Q: The target is the GrpB domain of a predicted nucleotidyltransferase (UPF0157 family) from Micrococcales.

Target sequence: MTGDSPASASPSPSSSARFNSSSTASPVPRRADVAGLELVGGPEALRVGLHDYDERWPEIFEQHRQRIADALAPASIDIAHIGSTSVPGLAAKPIVDIVVAVADITAEEDYLDALLAAGYALRVREPRHRMVRTPERDIHVHIYERGNAAIDEYLLLRNHLRSDAADRALYESTKRALMSRQWDDMNAYADAKTDVILEIKARARTRLASR

Starting nanobody, numbered sequentially along the chain: QVQLQESGGGLVQAGGSLRLSCAASERTSGIYAMGWFRQGPGKEREFAAAIRWIDGSIYYADSVKGRFTISRDNDKNTVYLQMNSLKPDDTAVYYCAARVAFPPYLNFGEGDVNYWGQGTQVTVSS

Structure prediction before any mutation:
């Protein structure tokens, strides 16, 4: 329900990013993936609001990037800051979203226990996606298989909002307006946010194609 | 507004197969997930299968896993349900369902559905 959920934040492939989306996918998964959602701890009320951009968010990301990289060493792992906290000047809920690309999402033994030992806890297990987070719930680490289109979509939006001040302002003003209104129907709230995200992504794709 | 239209239901003998389809009237680029619920006689409507649109991830209820296959046609705004090894207990009205919101994970319960189809009857005779 909140405006800054990681799914709303923003995968985007950047031409400069080194997420290898095409040629290094595992030829055979180690096992069948799960077929449903496991939400550890069940549904939760989210109690944080929109904060002005905090210049510490990139530093917090870097601390966690290093912690994740150390936990998964010596594996070669792509790690990126995503979501609204990854966009300088953009107001956001103070939840730092991180994406990690692994070779085989079904091979949890290659990444999950190491991340738990590094201080994270499993929150989401679903087909082609895991999410671990800090106990304080202020750091969300999304784990996808290398090449998953969700990663590309997060980076597409992030990169566009970093470089396009008009769409950054549009996105922020939309979030502020939605959070300040009384909504009779939460589906209408979600639809309104979805529409602006799709509009921004369409412009992002057009801009990228013309390069 | 998304309108969903199911087709492909009917009568089939146990052990047989049916293929359902559901076409969305407009934008599948704005749809987060599409899938199927079913409601058997005297039962509550229950989840059967879904596809997350962004990456094609597929979800199944335990009761249909291994027998049903959900798929999509990216060009036609259409989702399909191939139902094999049908049992009398699969007799139900099958509903196409769509979700448009952007959650951080797919919670595709009945209360999360934004748009429903009219339903198509599947009857499996013994």
């Amino acid at each position: 329900m909140t405006g800054d959920s990681p799914a709303s934040a923003s995968p985007s492939p950047s031409s400069s990013a080194r997420f290898n989306s095409s040629s290094t996918a595992s030829p055979v998964p180690r096992r069948a993936d799960v077929a449903g959602l496991e939400l550890v701890g069940g549904p939760e009320a989210l109690r944080v609001g929109l904060h002005d951009y905090d210049e510490r968010w990139p530093e917090i990301f870097e601390q966690h990037r290093q912690r994740i990289a150390d936990a998964l060493a010596p594996a070669s792992i792509d790690i990126a800051h995503i979501g609204s906290t990854s966009v300088p000047g953009l107001a956001a809920k103070p939840i730092v979203d991180i994406v990690v690309a692994v070779a085989d999402i079904t091979a949890e033994e290659d990444y999950l226990d190491a991340l738990l030992a590094a201080g994270y806890a499993l929150r989401v297990r679903e087909p082609r996606h895991r999410m671990v987070r800090t106990p304080e719930r202020d750091i969300h680490v999304h784990i996808y298989e290398r090449g998953n289109a969700a990663i590309d979509e997060y980076l597409l939006l992030r990169n566009h909002l970093r470089s396009d001040a008009a769409d950054r302002a549009l996105y922020e003003s939309t979030k502020r307006a939605l959070m300040s209104r009384q909504w009779d129907d939460m589906n209408a709230y979600a639809d309104a946010k979805t529409d602006v995200i799709l509009e921004i992504k369409a412009r992002a794709r057009t801009r990228l194609a013309s390069r | 507004q998304v309108q969903l239209q199911e087709s492909g239901g009917g009568l089939v003998q146990a052990g047989g197969s049916l293929r359902l389809s559901c076409a969305a009237s407009e934008r599948t680029s704005g749809i987060y997930a599409m899938g199927w619920f079913r409601q058997g006689p005297g039962k509550e409507r229950e989840f059967a299968a879904a596809i997350r649109w962004i990456d094609g991830s597929i979800y199944y209820a335990d009761s249909v896993k291994g027998r049903f296959t959900i798929s999509r046609d990216n060009d036609k705004n259409t989702v399909y349900l191939q139902m094999n090894s049908l049992k009398p207990d699969d007799t139900a009205v099958y509903y196409c369902a769509a979700r448009v919101a952007f959650p951080p994970y797919l919670n595709f319960g009945e209360g999360d559905v934004n748009y429903w189809g009219q339903g198509t009857q599947v009857t499996v005779s013994s």

A: Every structure and outcome here is a computed prediction rather than a laboratory measurement.

Q: What does R52M + S57G do in the nanobody's CDR2?

A: Predicted affinity falls sharply. In the starting design, R52 forms a salt bridge with the target's E126, and both R52 and S57 hydrogen-bond to the backbone of its P127. Methionine has no charge and glycine no hydroxyl, which may explain why the variant cannot be placed reliably. The starting design remains the current lead.

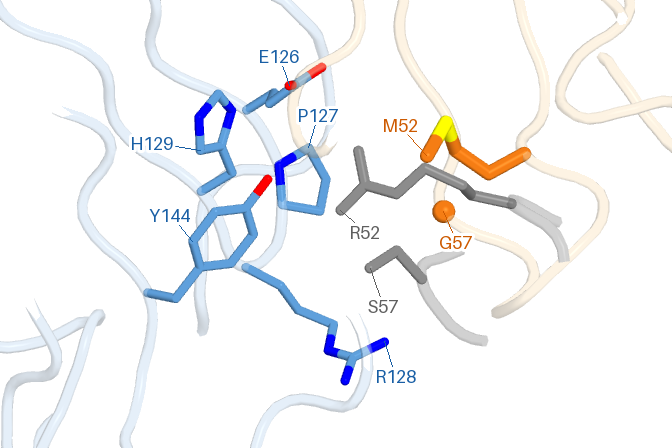
R52M + S57G near target E126, P127 and R128, with old side chains gray, new ones orange and target residues blue. In every panel, a dashed line is a polar contact in that particular model; the text follows the consensus of the predictions, so the two can differ.

Q: And P103W + N107Y, in CDR3?

A: This variant ranks far lower, and its position on the target is uncertain. P103 has no lasting contact in the current lead, and N107 only grazes the target's L37, so lost contacts explain little. Two aromatic rings may disturb the loop's shape.

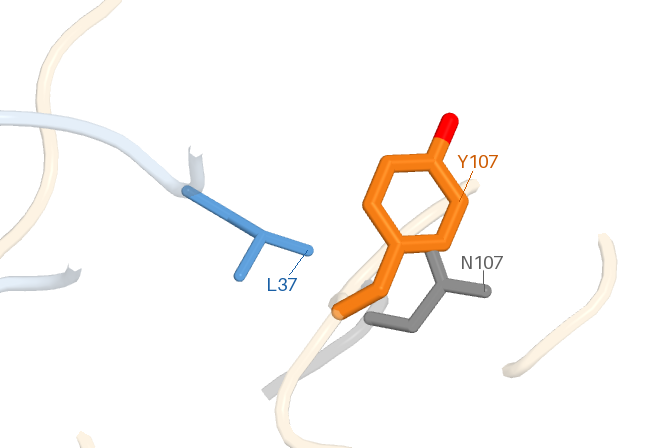
N107Y beside target L37, with the variant overlaid on the earlier pose.

Q: What about N107L by itself?

A: It is predicted to bind much worse. Leucine might seem a natural neighbor for the target's L37, yet no dependable binding arrangement emerges. Since this replacement stands alone, asparagine appears to matter beyond its faint contact, perhaps by supporting the loop through its polar amide.

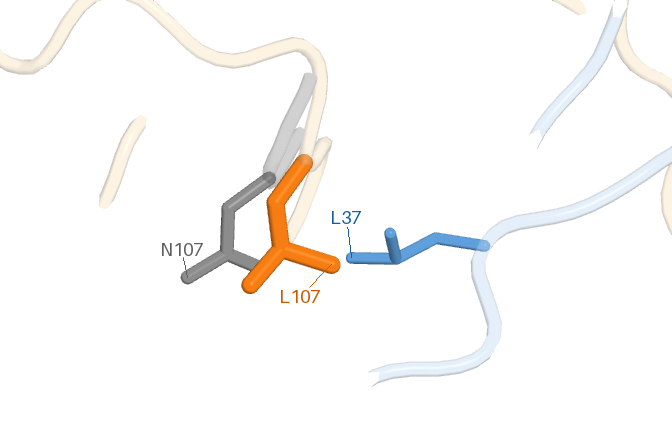
N107L next to target L37, superimposed on the earlier pose.

Q: How does Y59R + P104R fare, spanning CDR2 and CDR3?

A: It scores far below the current lead. Y59 lies against the target's G36, E126 and P127 and hydrogen-bonds to E126, while P104 brushes E126, H129 and H142. Arginine could in principle pair with E126, but the model settles on no clear pose. Losing the flat ring, the rigid proline or both could be responsible.

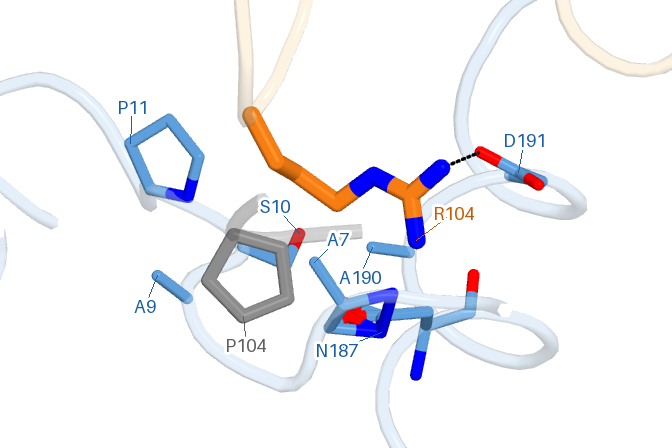
P104R, shown with target S10, P11, N187 and D191.

Q: What happens with R52I + Y59A, both in CDR2?

A: The pair is predicted to weaken binding greatly, leaving the docking unresolved. Both original side chains engage the target's E126. Isoleucine cannot supply the salt bridge, and alanine offers neither the hydrogen bond nor a ring to cover P127. That plausibly strips CDR2 of its anchor, though the two effects cannot be separated.

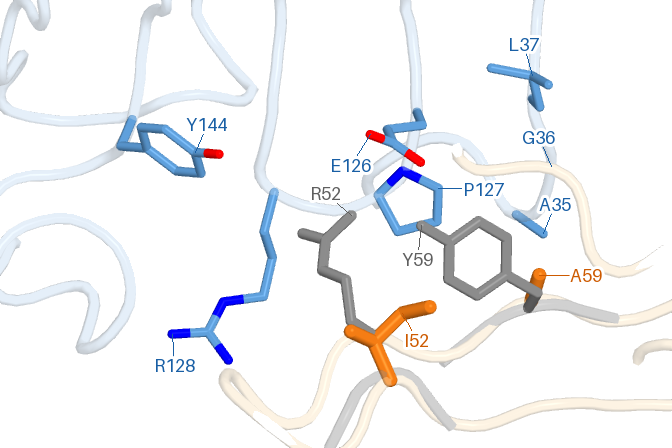
R52I + Y59A laid onto the earlier pose, near target G36, E126 and P127.

Q: What about G30D in CDR1 + I58L in CDR2?

A: The variant ranks lower. G30 hardly reaches the target's T194 and L198, whereas D30 rests on L198 and forms a salt bridge with R205. L58 skims A35 and P127 just as isoleucine does. However, the nanobody shifts, losing the S57 hydrogen bond to P127, the Y59 contact with G36 and the V100 backbone hydrogen bond to T194. The new charge pair apparently does not repay those losses.

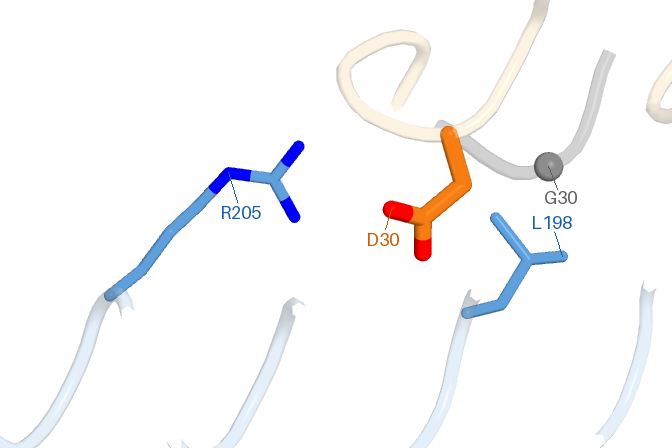
G30D with target L198 and R205.

Q: How does P104Y + Y105R in CDR3 compare?

A: Predicted affinity drops steeply, and the placement becomes unreliable. Y105 normally nestles against the target's L37, L39 and V124, a hydrophobic patch that suits an aromatic ring better than a charged arginine. That mismatch is a likely cause, although trading the lightly engaged P104 for tyrosine may also reshape the loop.

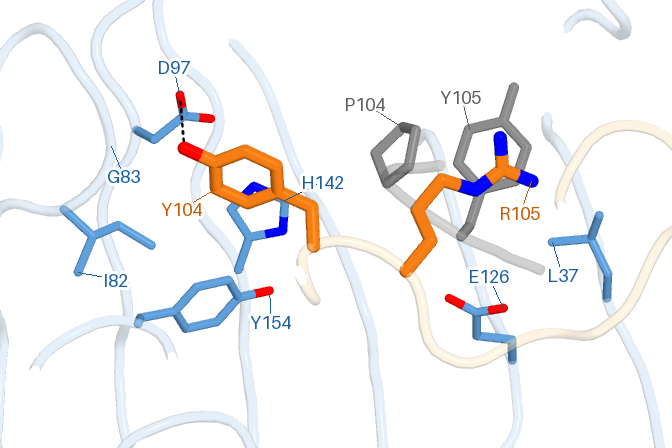
P104Y + Y105R among target residues including L37, D97, E126 and H142.

Q: And R27I in CDR1 + D55F in CDR2?

A: Together they rank far below the current lead, with no trustworthy pose. R27 forms a salt bridge with the target's D195. D55 hydrogen-bonds to N148 and, through its backbone, to R128. Both replacements put hydrophobic groups where the partners are polar, so either could contribute.

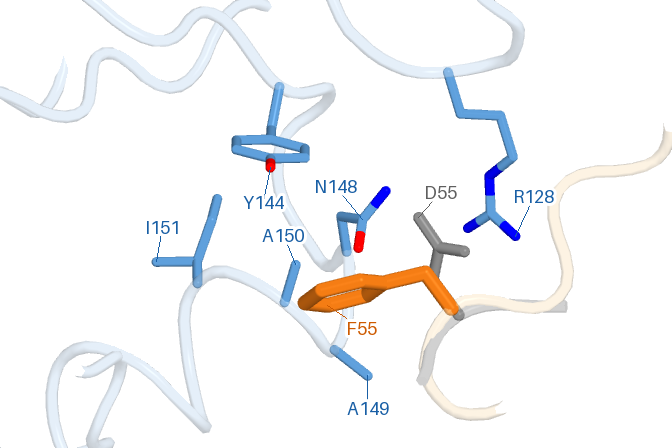
D55F overlaid on the earlier pose, near target R128, N148 and A149.

Q: What does S29D + D55L give, in the same two loops?

A: This variant is predicted to bind far worse, and its orientation is undetermined. S29 makes only glancing contact with the target's L198. Leucine is close to aspartate in size but cannot hydrogen-bond through its side chain to N148. That points toward a need for aspartate's chemistry at 55, although the added charge at 29 clouds the inference.

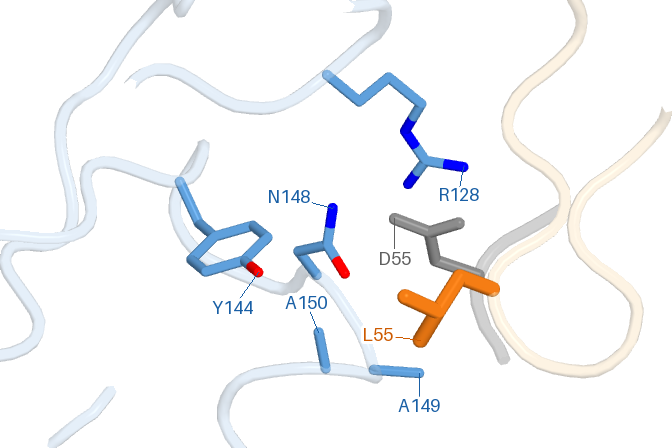
D55L near target R128, N148 and A149, superimposed on the earlier pose.

Q: What about P103G alone, in CDR3?

A: It ranks much lower, and the model cannot dock it convincingly. P103 has no persistent partner on the target, so the contacts do not explain this. Proline restricts the backbone while glycine frees it, and that restraint may hold the neighboring F102 and Y105 in place.

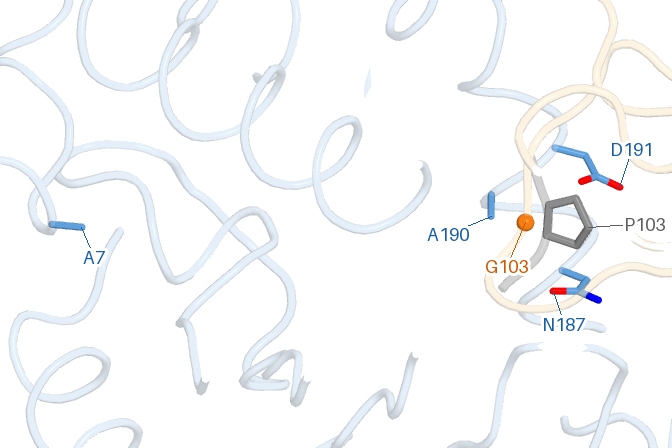
P103G with target A7, N187, A190 and D191.

Q: And A101G, in the same loop?

A: This replacement is predicted to strengthen binding. A101 only brushes the target's A190 and T194. G101 makes a backbone hydrogen bond to T194, taking over from V100, and F102 gains contact with K201. Removing the methyl group may let the loop settle more comfortably against this helix. The A101G variant becomes the current lead.

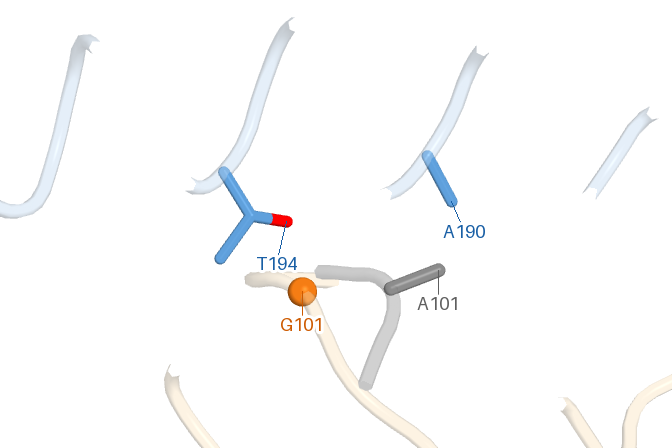
A101G beside target A190 and T194.

Q: With G101 in place, what does P103G do?

A: Predicted affinity falls a long way, and the pose is again uncertain. P103 still has no stable contact to lose. The same result in both backgrounds supports the idea that proline shapes the loop, and suggests that flexibility helps only at particular positions.

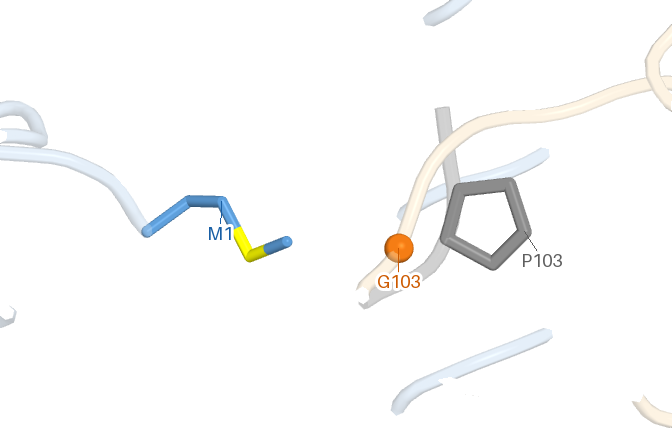
P103G, shown with target M1.

Q: And N107L on this background?

A: It scores far below the current lead, without a credible placement. N107 still just grazes the target's L37, so the contacts leave the size of the loss unexplained. Whatever asparagine contributes, G101 does not seem to make it dispensable.

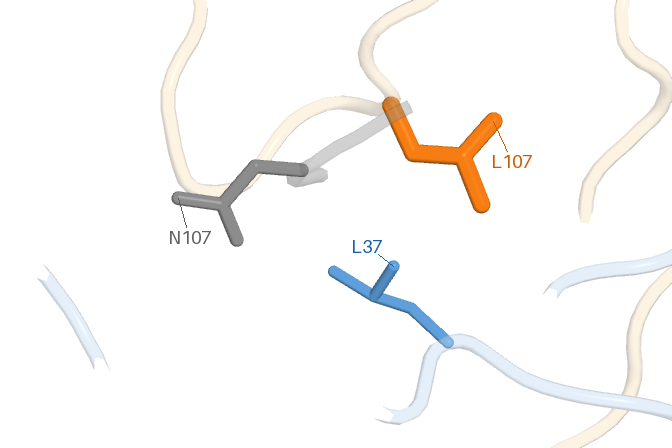
N107L laid onto the earlier pose beside target L37.

Q: What is the effect of I54Q in CDR2?

A: It is predicted to weaken binding substantially. I54 sits against the helical target residues A149 and E153, whereas glutamine finds no lasting contact. The neighboring D55 also loses its hydrogen bond to N148. A branched hydrophobic side chain seems to seat this part of the loop better than a flexible polar one, even beside a glutamate.

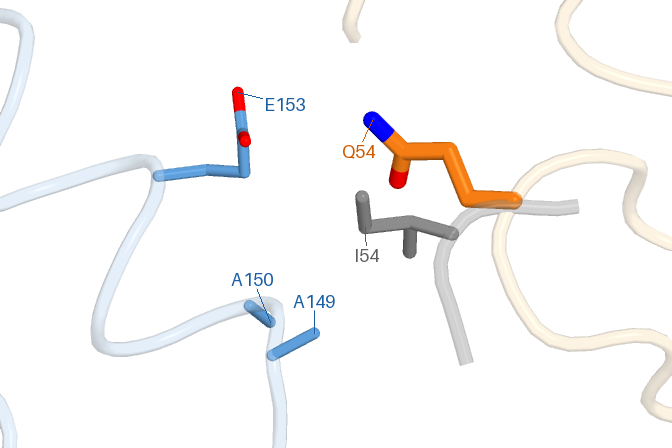
I54Q near target A149, A150 and E153.

Q: How about R52K in CDR2 + V100R in CDR3?

A: The variant ranks higher. K52 keeps the salt bridge with the target's E126, though it gives up the hydrogen bond to P127. Where V100 scarcely reaches A190, D191 and T194, R100 lies along T194 and forms salt bridges with D191 and D195. The G101 hydrogen bond to T194 disappears. Matching the acidic helix face is a plausible source of the gain, but neither replacement appears alone. Both carry forward with G101 as the current lead.

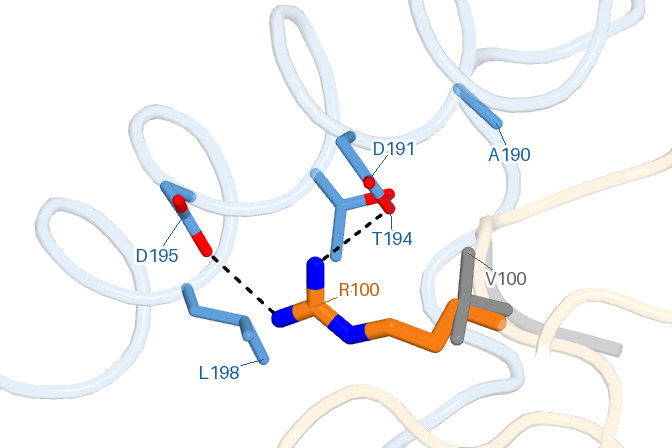
V100R with target D191, T194 and D195.

Q: What does D55T in CDR2 + N107W in CDR3 do?

A: It is predicted to bind considerably worse. T55 keeps the backbone hydrogen bond to the target's R128, but loses the one to N148 and leans on A149 and A150 instead of R128 and N148. W107 spreads over L37, L39 and P43. Meanwhile, I54 loses touch with A149, and S57 loses its hydrogen bond to P127. The extra hydrophobic contact apparently cannot offset a disturbed CDR2, though either replacement could be at fault.

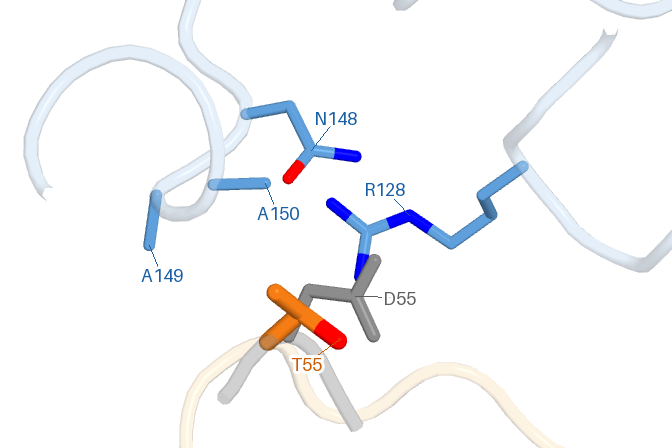
D55T among target R128, N148, A149 and A150.

Q: Which design comes out best overall?

A: The one carrying R52K + V100R + A101G. It ranks far above the starting design, and its interface is predicted with confidence.

Final sequence: QVQLQESGGGLVQAGGSLRLSCAASERTSGIYAMGWFRQGPGKEREFAAAIKWIDGSIYYADSVKGRFTISRDNDKNTVYLQMNSLKPDDTAVYYCAARRGFPPYLNFGEGDVNYWGQGTQVTVSS

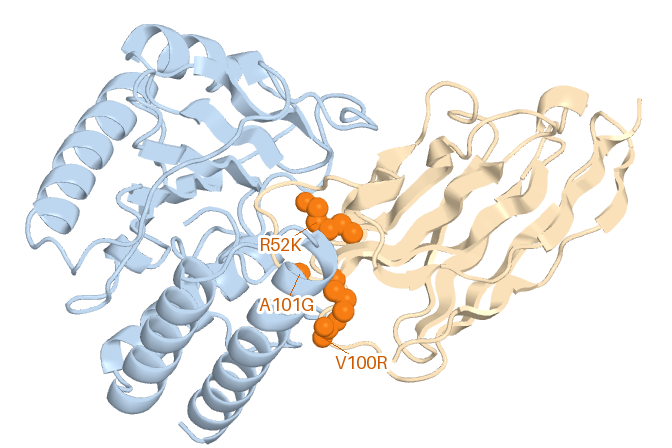
The whole final complex, with the target pale blue, the nanobody pale orange and side chains that differ from the start as orange spheres.

Q: What does this target want from a binder?

A: Around the target's E126 and P127, the predictions favor a positive charge at nanobody position 52, a hydroxyl at 57 and tyrosine at 59, supported by a backbone hydrogen bond from L106. Beside these, they favor hydrophobic I54 against A149 and E153, and aspartate at 55 for R128 and N148.

Along the target's acidic helix, the favored arrangement is arginine at 100 facing D191 and D195, glycine at 101, and aromatic F102 over T194, I197, L198 and K201. Aromatic Y105 covers L37, L39 and V124. At the edges, framework Y60 and K65 meet A35, while V113 and N114 hydrogen-bond to N187.

The predictions argue against replacing P103 or N107, despite their sparse contacts, and against glutamine at 54. With less certainty, since these replacements come in pairs, they disfavor removing the charge at 52 or 55, the ring at 59 or 105, or the proline at 104. They also disfavor adding contacts at the cost of the existing CDR2 hydrogen bonds.